Scientist: The target is the putative F420H(2)-dependent quinone reductase Mb1584 from Mycobacterium bovis: MPLSGEYAPSPLDWSREQADTYMKSGGTEGTQLQGKPVILLTTVGAKTGKLRKTPLMRVEHDGQYAIVASLGGAPKNPVWYHNVVKNPRVELQDGTVTGDYDAREVFGDEKAIWWQRAVAVWPDYASYQTKTDRQIPVFVLTPVRAGG

The starting minibinder is: MKKKKKEKLLKKLEEKFENLKEFDEALDIYFKSGGKEPTPLFSYLKRHGLDMDAGAAVEYLNNIMNELDDMIEEVKEELKR

Here is the predicted structure of the unmutated complex.
């Protein structure tokens, strides 16, 4: 089922403006951070049921995406991690293309493969892991088929 | 939680939110300058044990402010009951 609900914009003006520009331009503006492409992730808020939109680094391979709960190496997982755990159906906008995905947290060898792909896109991920004792979670997003 | 405790918690959450929101303008200046203008944000984060690049700092501030926004809304709804 497609995501539905009230959009809860970020109270941080900078982040809200990037997400709104990305969404409202149809993916032709606001699609980069520090020169690297980002995707726009939509999750259902675990507490509020409202939709939150988060720009994240674009990590794509063969139609699947990885999203990395690094939060720059901070000691706690980001709020969107908990949103995805509670409701693994997410929306992902990649430029002009938007679709629904099912998120699955990965571990072991599969995580190692996707971690390498993430580091290839954004090398600082390796540095972030050195700054925290938590194991930085990685989800793999698989497209939802039409009607499913 | 009793009403007085919730009111005290709300004030604390709102104070933290307002302190962090002050970095909104600093982020705008930093990114519009292409990273050429210094900003107190990174020094602030480093003092709190967070040595972050600009992208990470944006993600971190956005995350904390979203969390505070949700908590503030929850406490306000509880106070109306």
């Amino acid at each position: 089922m497609p995501l539905s609900g009230e959009y809860a914009p970020s109270p941080l003006d900078w982040s809200r403006e990037q997400a709104d520009t990305y969404m409202k331009s149809g993916g032709t503006e606001g699609t980069q951070l520090q020169g690297k492409p980002v995707i726009l992730l939509t999750t259902v808020g675990a507490k509020t049921g409202k939709l939150r939109k988060t720009p994240l680094m674009r990590v794509e391979h063969d139609g699947q995406y990885a999203i990395v709960a690094s939060l720059g190496g901070a000691p706690k997982n980001p709020v969107w991690y908990h949103n995805v755990v509670k409701n693994p159906r997410v929306e992902l906008q990649d430029g002009t293309v938007t679709g629904d995905y099912d998120a699955r947290e990965v571990f072991g060898d599969e995580k190692a493969i996707w971690w390498q792909r993430a580091v290839a896109v954004w090398p600082d991920y390796a540095s972030y892991q050195t700054k925290t004792d938590r194991q930085i979670p990685v989800f793999v997003l698989t497209p939802v088929r039409a009607g499913g | 939680m009793k009403k007085k405790k919730k009111e005290k918690l709300l004030k604390k959450l709102e104070e933290k939110f307002e302190n962090l929101k002050e970095f909104d303008e600093a982020l705008d200046i930093y990114f519009k300058s292409g990273g050429k203008e210094p900003t107190p944000l990174f020094s602030y984060l480093k003092r709190h044990g967070l040595d972050m690049d600009a992208g990470a700092a944006v993600e971190y501030l956005n995350n904390i402010m979203n969390e505070l926004d949700d908590m503030i809304e929850e406490v306000k709804e509880e106070l109306k009951r």

Colleague: All structures and binding effects here are computed rather than measured.

Scientist: Should the binder with A54Q and E67W be considered a gain-of-binding variant?

Colleague: No, it is predicted to lose binding. Binder position 54 still only grazes target Gln34, and Trp67 rests on target Val79 as the glutamate does. Neither larger side chain finds a new partner, and the start remains the running best.

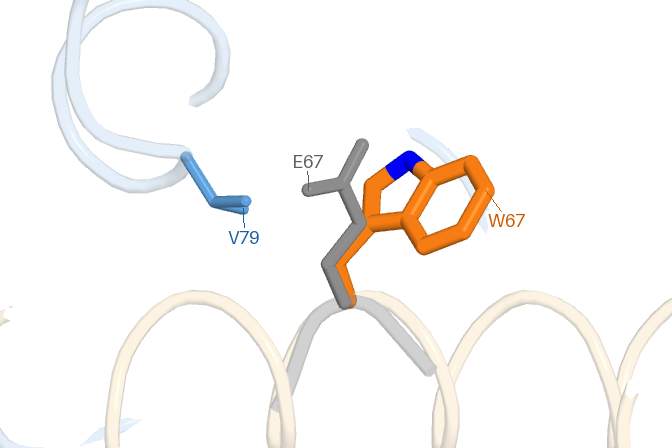
E67W beside target Val79, with the old side chain gray, the new one orange and target residues blue. In every panel, a dashed line is a polar contact in that particular model; the text goes by what most predictions agree on, which may be fewer bonds.

Scientist: Is D24Q with N66D harmful or helpful?

Colleague: Harmful, the prediction suggests. Binder Asp24 hydrogen-bonds to the backbone of target Asp13 and Trp14, while the longer glutamine keeps only the Asp13 bond. Binder position 66 trades its hydrogen bond to target Ser10 for a salt bridge with Arg52.

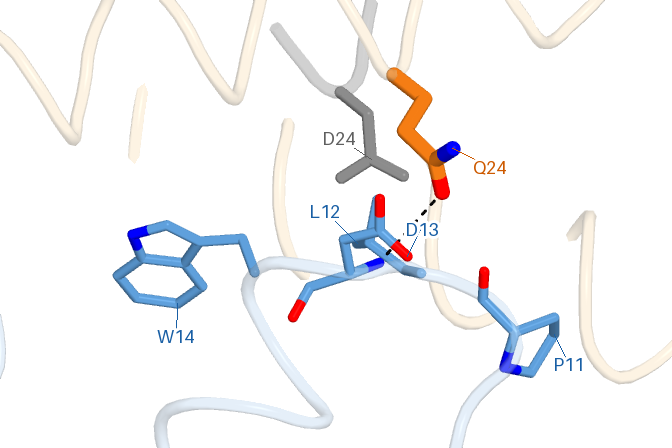
D24Q with target Pro11 through Trp14.

Scientist: What happens to binding when the binder carries A56P and N66Y?

Colleague: It is predicted to deteriorate sharply. Binder Ala56 lies against target Tyr128 and binder Asn66 bonds to target Ser10, but the variant cannot be placed reliably, so its contacts are unknown. Proline lacks a backbone NH and may disturb the binder's third helix.

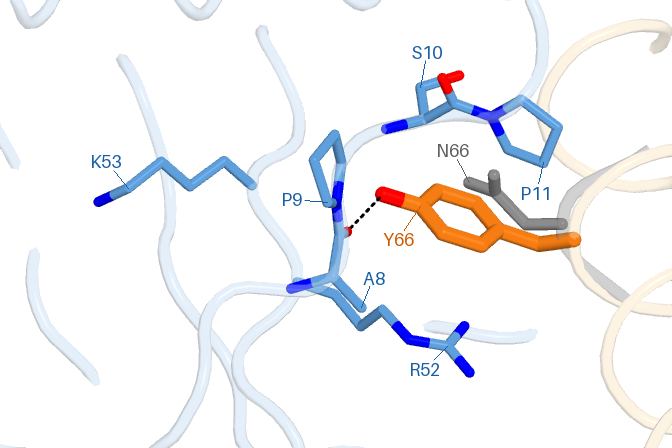
N66Y with target Ala8 through Pro11, Arg52 and Lys53.

Scientist: True or false: with D24M, L27V and M52N, the binder no longer binds as well as the running best.

Colleague: True, predicted binding is far weaker, with no trustworthy arrangement of the complex. The original residues touch the target's Leu12 to Trp14 stretch and Gly72. Methionine cannot reproduce the side-chain hydrogen bonding of binder Asp24, which may contribute.

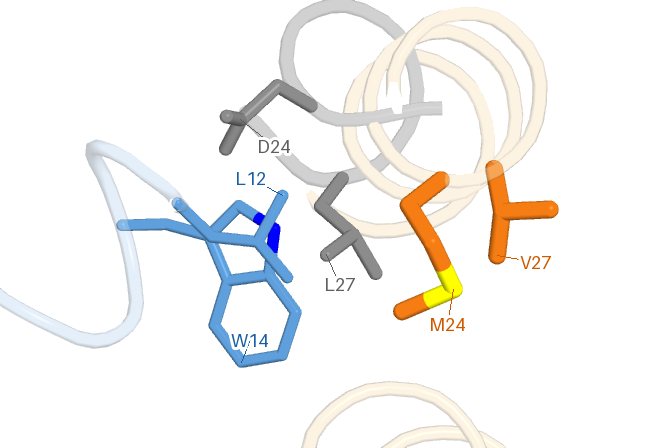
D24M and L27V near target Leu12 and Trp14, with the old binder laid onto the new pose.

Scientist: How does N63E with N66D stack up against the running best?

Colleague: Far behind in the prediction, and its placement is uncertain. Binder Asn63 nestles against target Leu71 and Pro78 and bonds to the Val79 backbone. A longer, charged glutamate plausibly fits that largely nonpolar spot poorly.

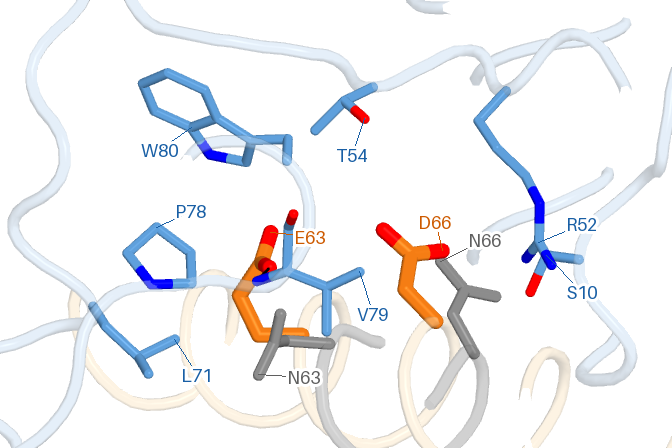
N63E and N66D among target Ser10, Arg52, Leu71, Pro78 and Val79.

Scientist: If D24N and E59T were made, would binding suffer?

Colleague: No, it is expected to hold steady, so the start stays. Binder Asn24 keeps the bond to target Asp13's backbone without placing a negative charge beside it. However, binder Lys21 loses its salt bridge to that aspartate, and Thr59 largely gives up the glutamate's contact with target Leu71. These effects may cancel.

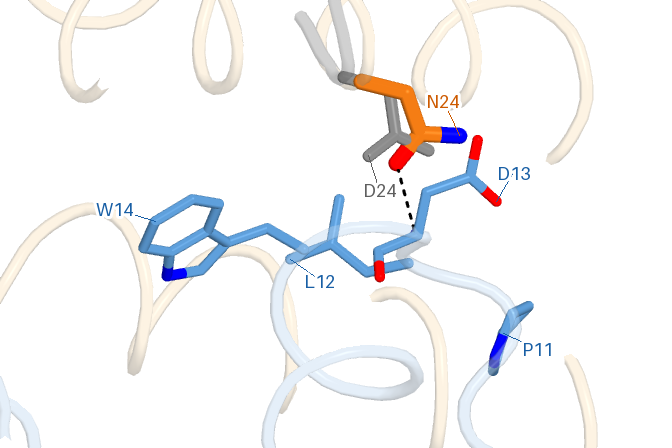
D24N with target Pro11 through Trp14.

Scientist: Should K21E, D53S and N66D together count as a gain of binding?

Colleague: No, predicted binding slips slightly. Binder position 21 loses its bonds to target Pro11 and Asp13, and position 53 its hydrogen bond to target Tyr128. Binder Asp66 touches target Val79 in place of Ser10 and Arg52.

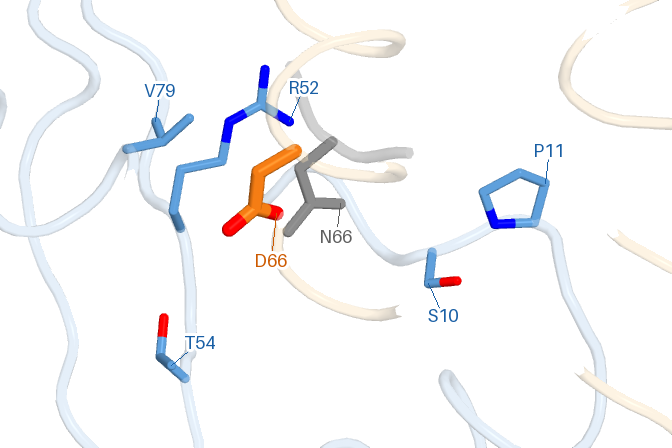
N66D among target Ser10, Pro11, Arg52, Thr54 and Val79.

Scientist: Are D24E, D53T and N66Y harmful or helpful?

Colleague: Harmful, as modelled. Binder Tyr66 spreads over target Pro9 through Pro11 and bonds to the Ala8 and Ser10 backbone. But binder position 24 loses its hydrogen bonds while staying negative beside target Asp13, and position 53 lets go of target Tyr128. Those losses may outweigh the added packing.

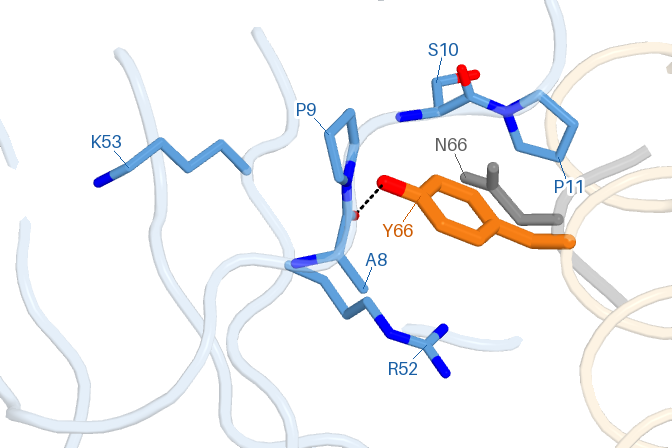
N66Y with target Ala8 through Pro11, Arg52 and Lys53.

Scientist: What happens to binding with D24Y, E59V and D69W?

Colleague: It is expected to fall steeply, and no dependable pose emerges. In the running best, these positions meet target Leu12 through Trp14, Leu71, Pro11 and Arg52. Tryptophan cannot replace binder Asp69's salt bridge to target Arg52, and two bulky rings may crowd the interface.

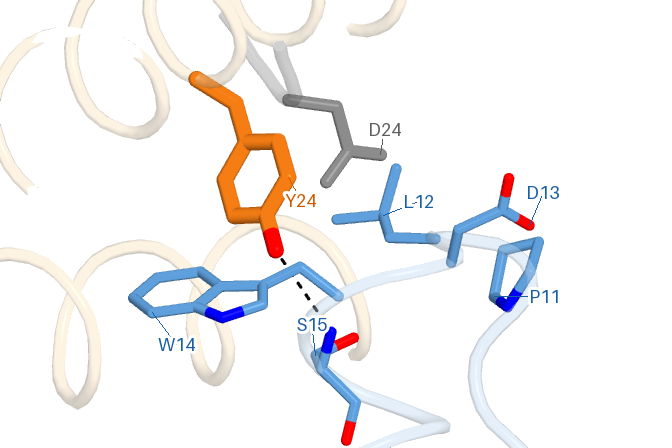
D24Y with target Pro11 through Ser15.

Scientist: True or false: with D24N and N66V, the binder no longer binds as well as the running best.

Colleague: False; it is predicted to bind better, and both changes carry forward. Unlike the aspartate, binder Asn24 is neutral beside target Asp13, and it bonds to the backbone of Pro11 and Asp13. Binder Val66 gives up the bond to target Ser10 and sits against Arg52 and Val79. Since D24N with E59T is only level, the nonpolar valine may matter, though neither change is tested alone.

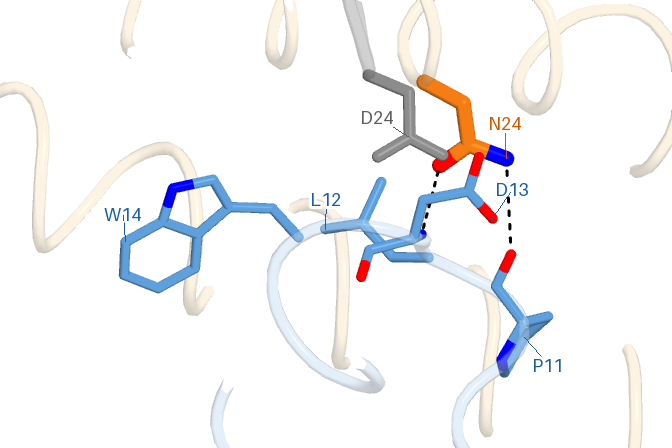
D24N with target Pro11 through Trp14.

Scientist: How does adding L27I and D28T stack up against this running best?

Colleague: Far ahead in predicted binding, so both are kept. Binder Leu27 touches target Leu12, whereas Ile27 meets Trp14. Binder Asp28 has no steady contact and Thr28 only brushes target Asp13 and Trp14, but removing a negative charge near target Asp13 and Glu17 may ease repulsion. Binder Lys32 also gains a salt bridge to that glutamate, and binder Phe31 reaches target Leu33 and Gln34.

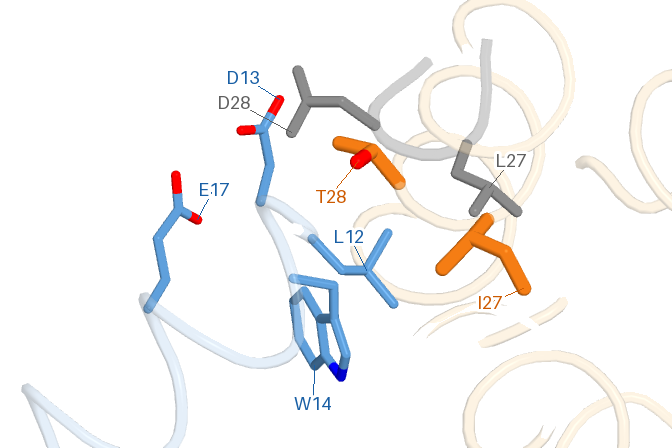
L27I and D28T with target Leu12, Asp13, Trp14 and Glu17.

Scientist: If I27Y and M65I were made, would binding suffer?

Colleague: Yes, severely, by prediction. Both binder positions keep their target partners, Trp14 for 27 and Pro11 and Leu12 for 65. Yet binder Asn24 loses its hold on target Leu12 and Asp13, and binder Phe17 leaves target Pro11. The new shapes may unsettle their neighbours.

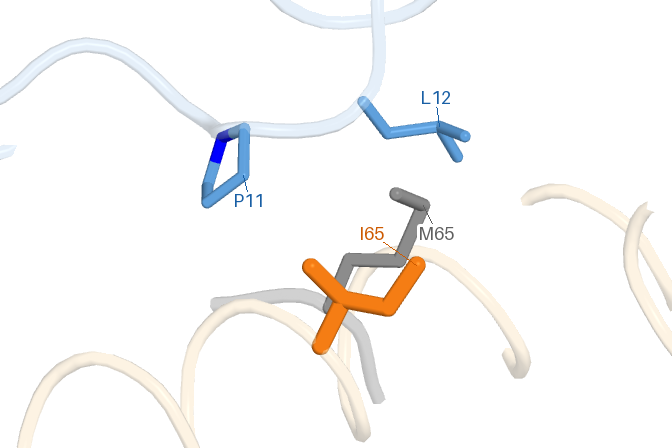
M65I beside target Pro11 and Leu12.

Scientist: Should F31M with M52F and E73D be considered a gain-of-binding variant?

Colleague: No, the computed loss is large. Binder Phe31 spans target Trp14, Leu33 and Gln34, while methionine keeps only Trp14, suggesting that the broad ring matters. Binder position 52 loses its faint touch on target Lys131, and its loop neighbours Asp51 and Asp53 lose hydrogen bonds to target Lys131 and Tyr128. Binder Asp73 retains the glutamate's contacts.

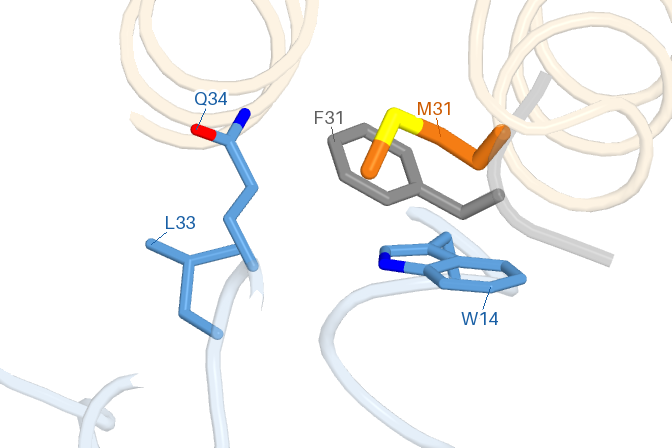
F31M with target Trp14, Leu33 and Gln34.

Scientist: Is K4E with E73D harmful or helpful?

Colleague: Neither, in the prediction, so the running best stands. Binder position 4 has no steady target contact either way. At 73, both acids touch target Thr48 and pair with Lys50, so length seems unimportant there.

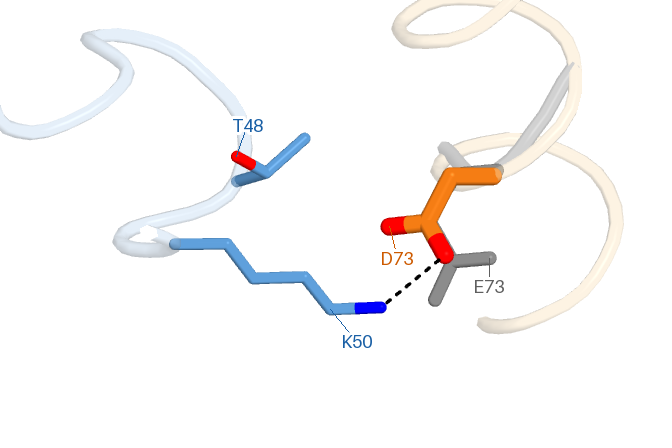
E73D beside target Thr48 and Lys50.

Scientist: What happens to binding with F17M, G55V and E73D?

Colleague: Predicted binding improves slightly, and all three are kept. Binder Gly55 offers only a backbone hydrogen bond to target Gln34, whereas valine nestles among target Leu33, Gln34, Met57 and Trp122, a mostly hydrophobic patch. Binder Tyr30 now bonds to that glutamine. Binder Met17 still touches target Pro11, and Asp73 keeps target Lys50 but loses Thr48. The valine is a plausible cause, though it is not isolated.

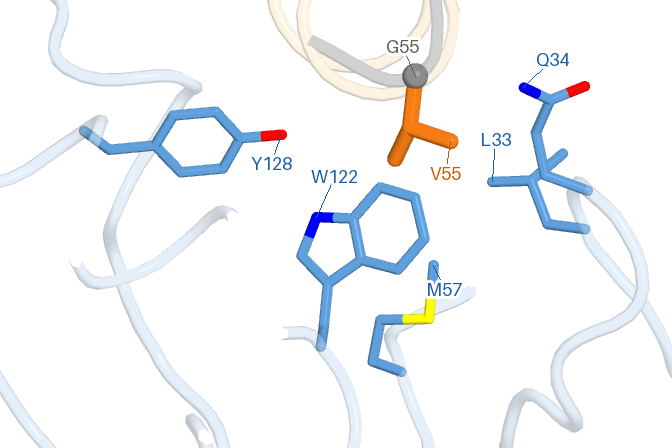
G55V among target Leu33, Gln34, Met57, Trp122 and Tyr128.

Scientist: Which design is best overall?

Colleague: The one from that step, carrying F17M, D24N, L27I, D28T, G55V, N66V and E73D. It is predicted to bind far better than the start, with a confidently modelled interface: MKKKKKEKLLKKLEEKMENLKEFNEAITIYFKSGGKEPTPLFSYLKRHGLDMDAVAAVEYLNNIMVELDDMIDEVKEELKR

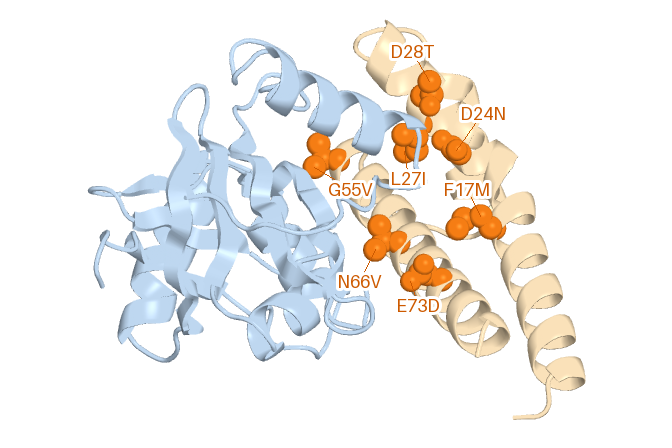
The final complex, with the target pale blue, the binder pale orange and side chains that differ from the start as orange spheres.

Scientist: What does this target want from a binder?

Colleague: The changes come in groups, so single preferences are inferences. On the binder's first helix, the predictions favor neutral residues near target Asp13 and Glu17: a short hydrogen-bonding Asn24, and Thr28. They also favor Ile27, aromatic Phe31 against target Trp14 and Leu33, and Lys32 opposite target Glu17.

On the binder's third helix, they favor compact nonpolar Val55 and Val66, with Met65 against target Pro11 and Leu12. Binder Asn62 and Asn63 supply hydrogen bonds to target Ser10 and Val79, while acids at 69, 70 and 73 pair with target Arg52 and Lys50. In the binder's loop, Asp51 and Asp53 hold target Lys131 and Tyr128.

The predictions disfavor designs with longer side chains at binder position 24, tyrosine at 27 or 66, methionine at 31, proline at 56, glutamate at 63 or tryptophan at 69.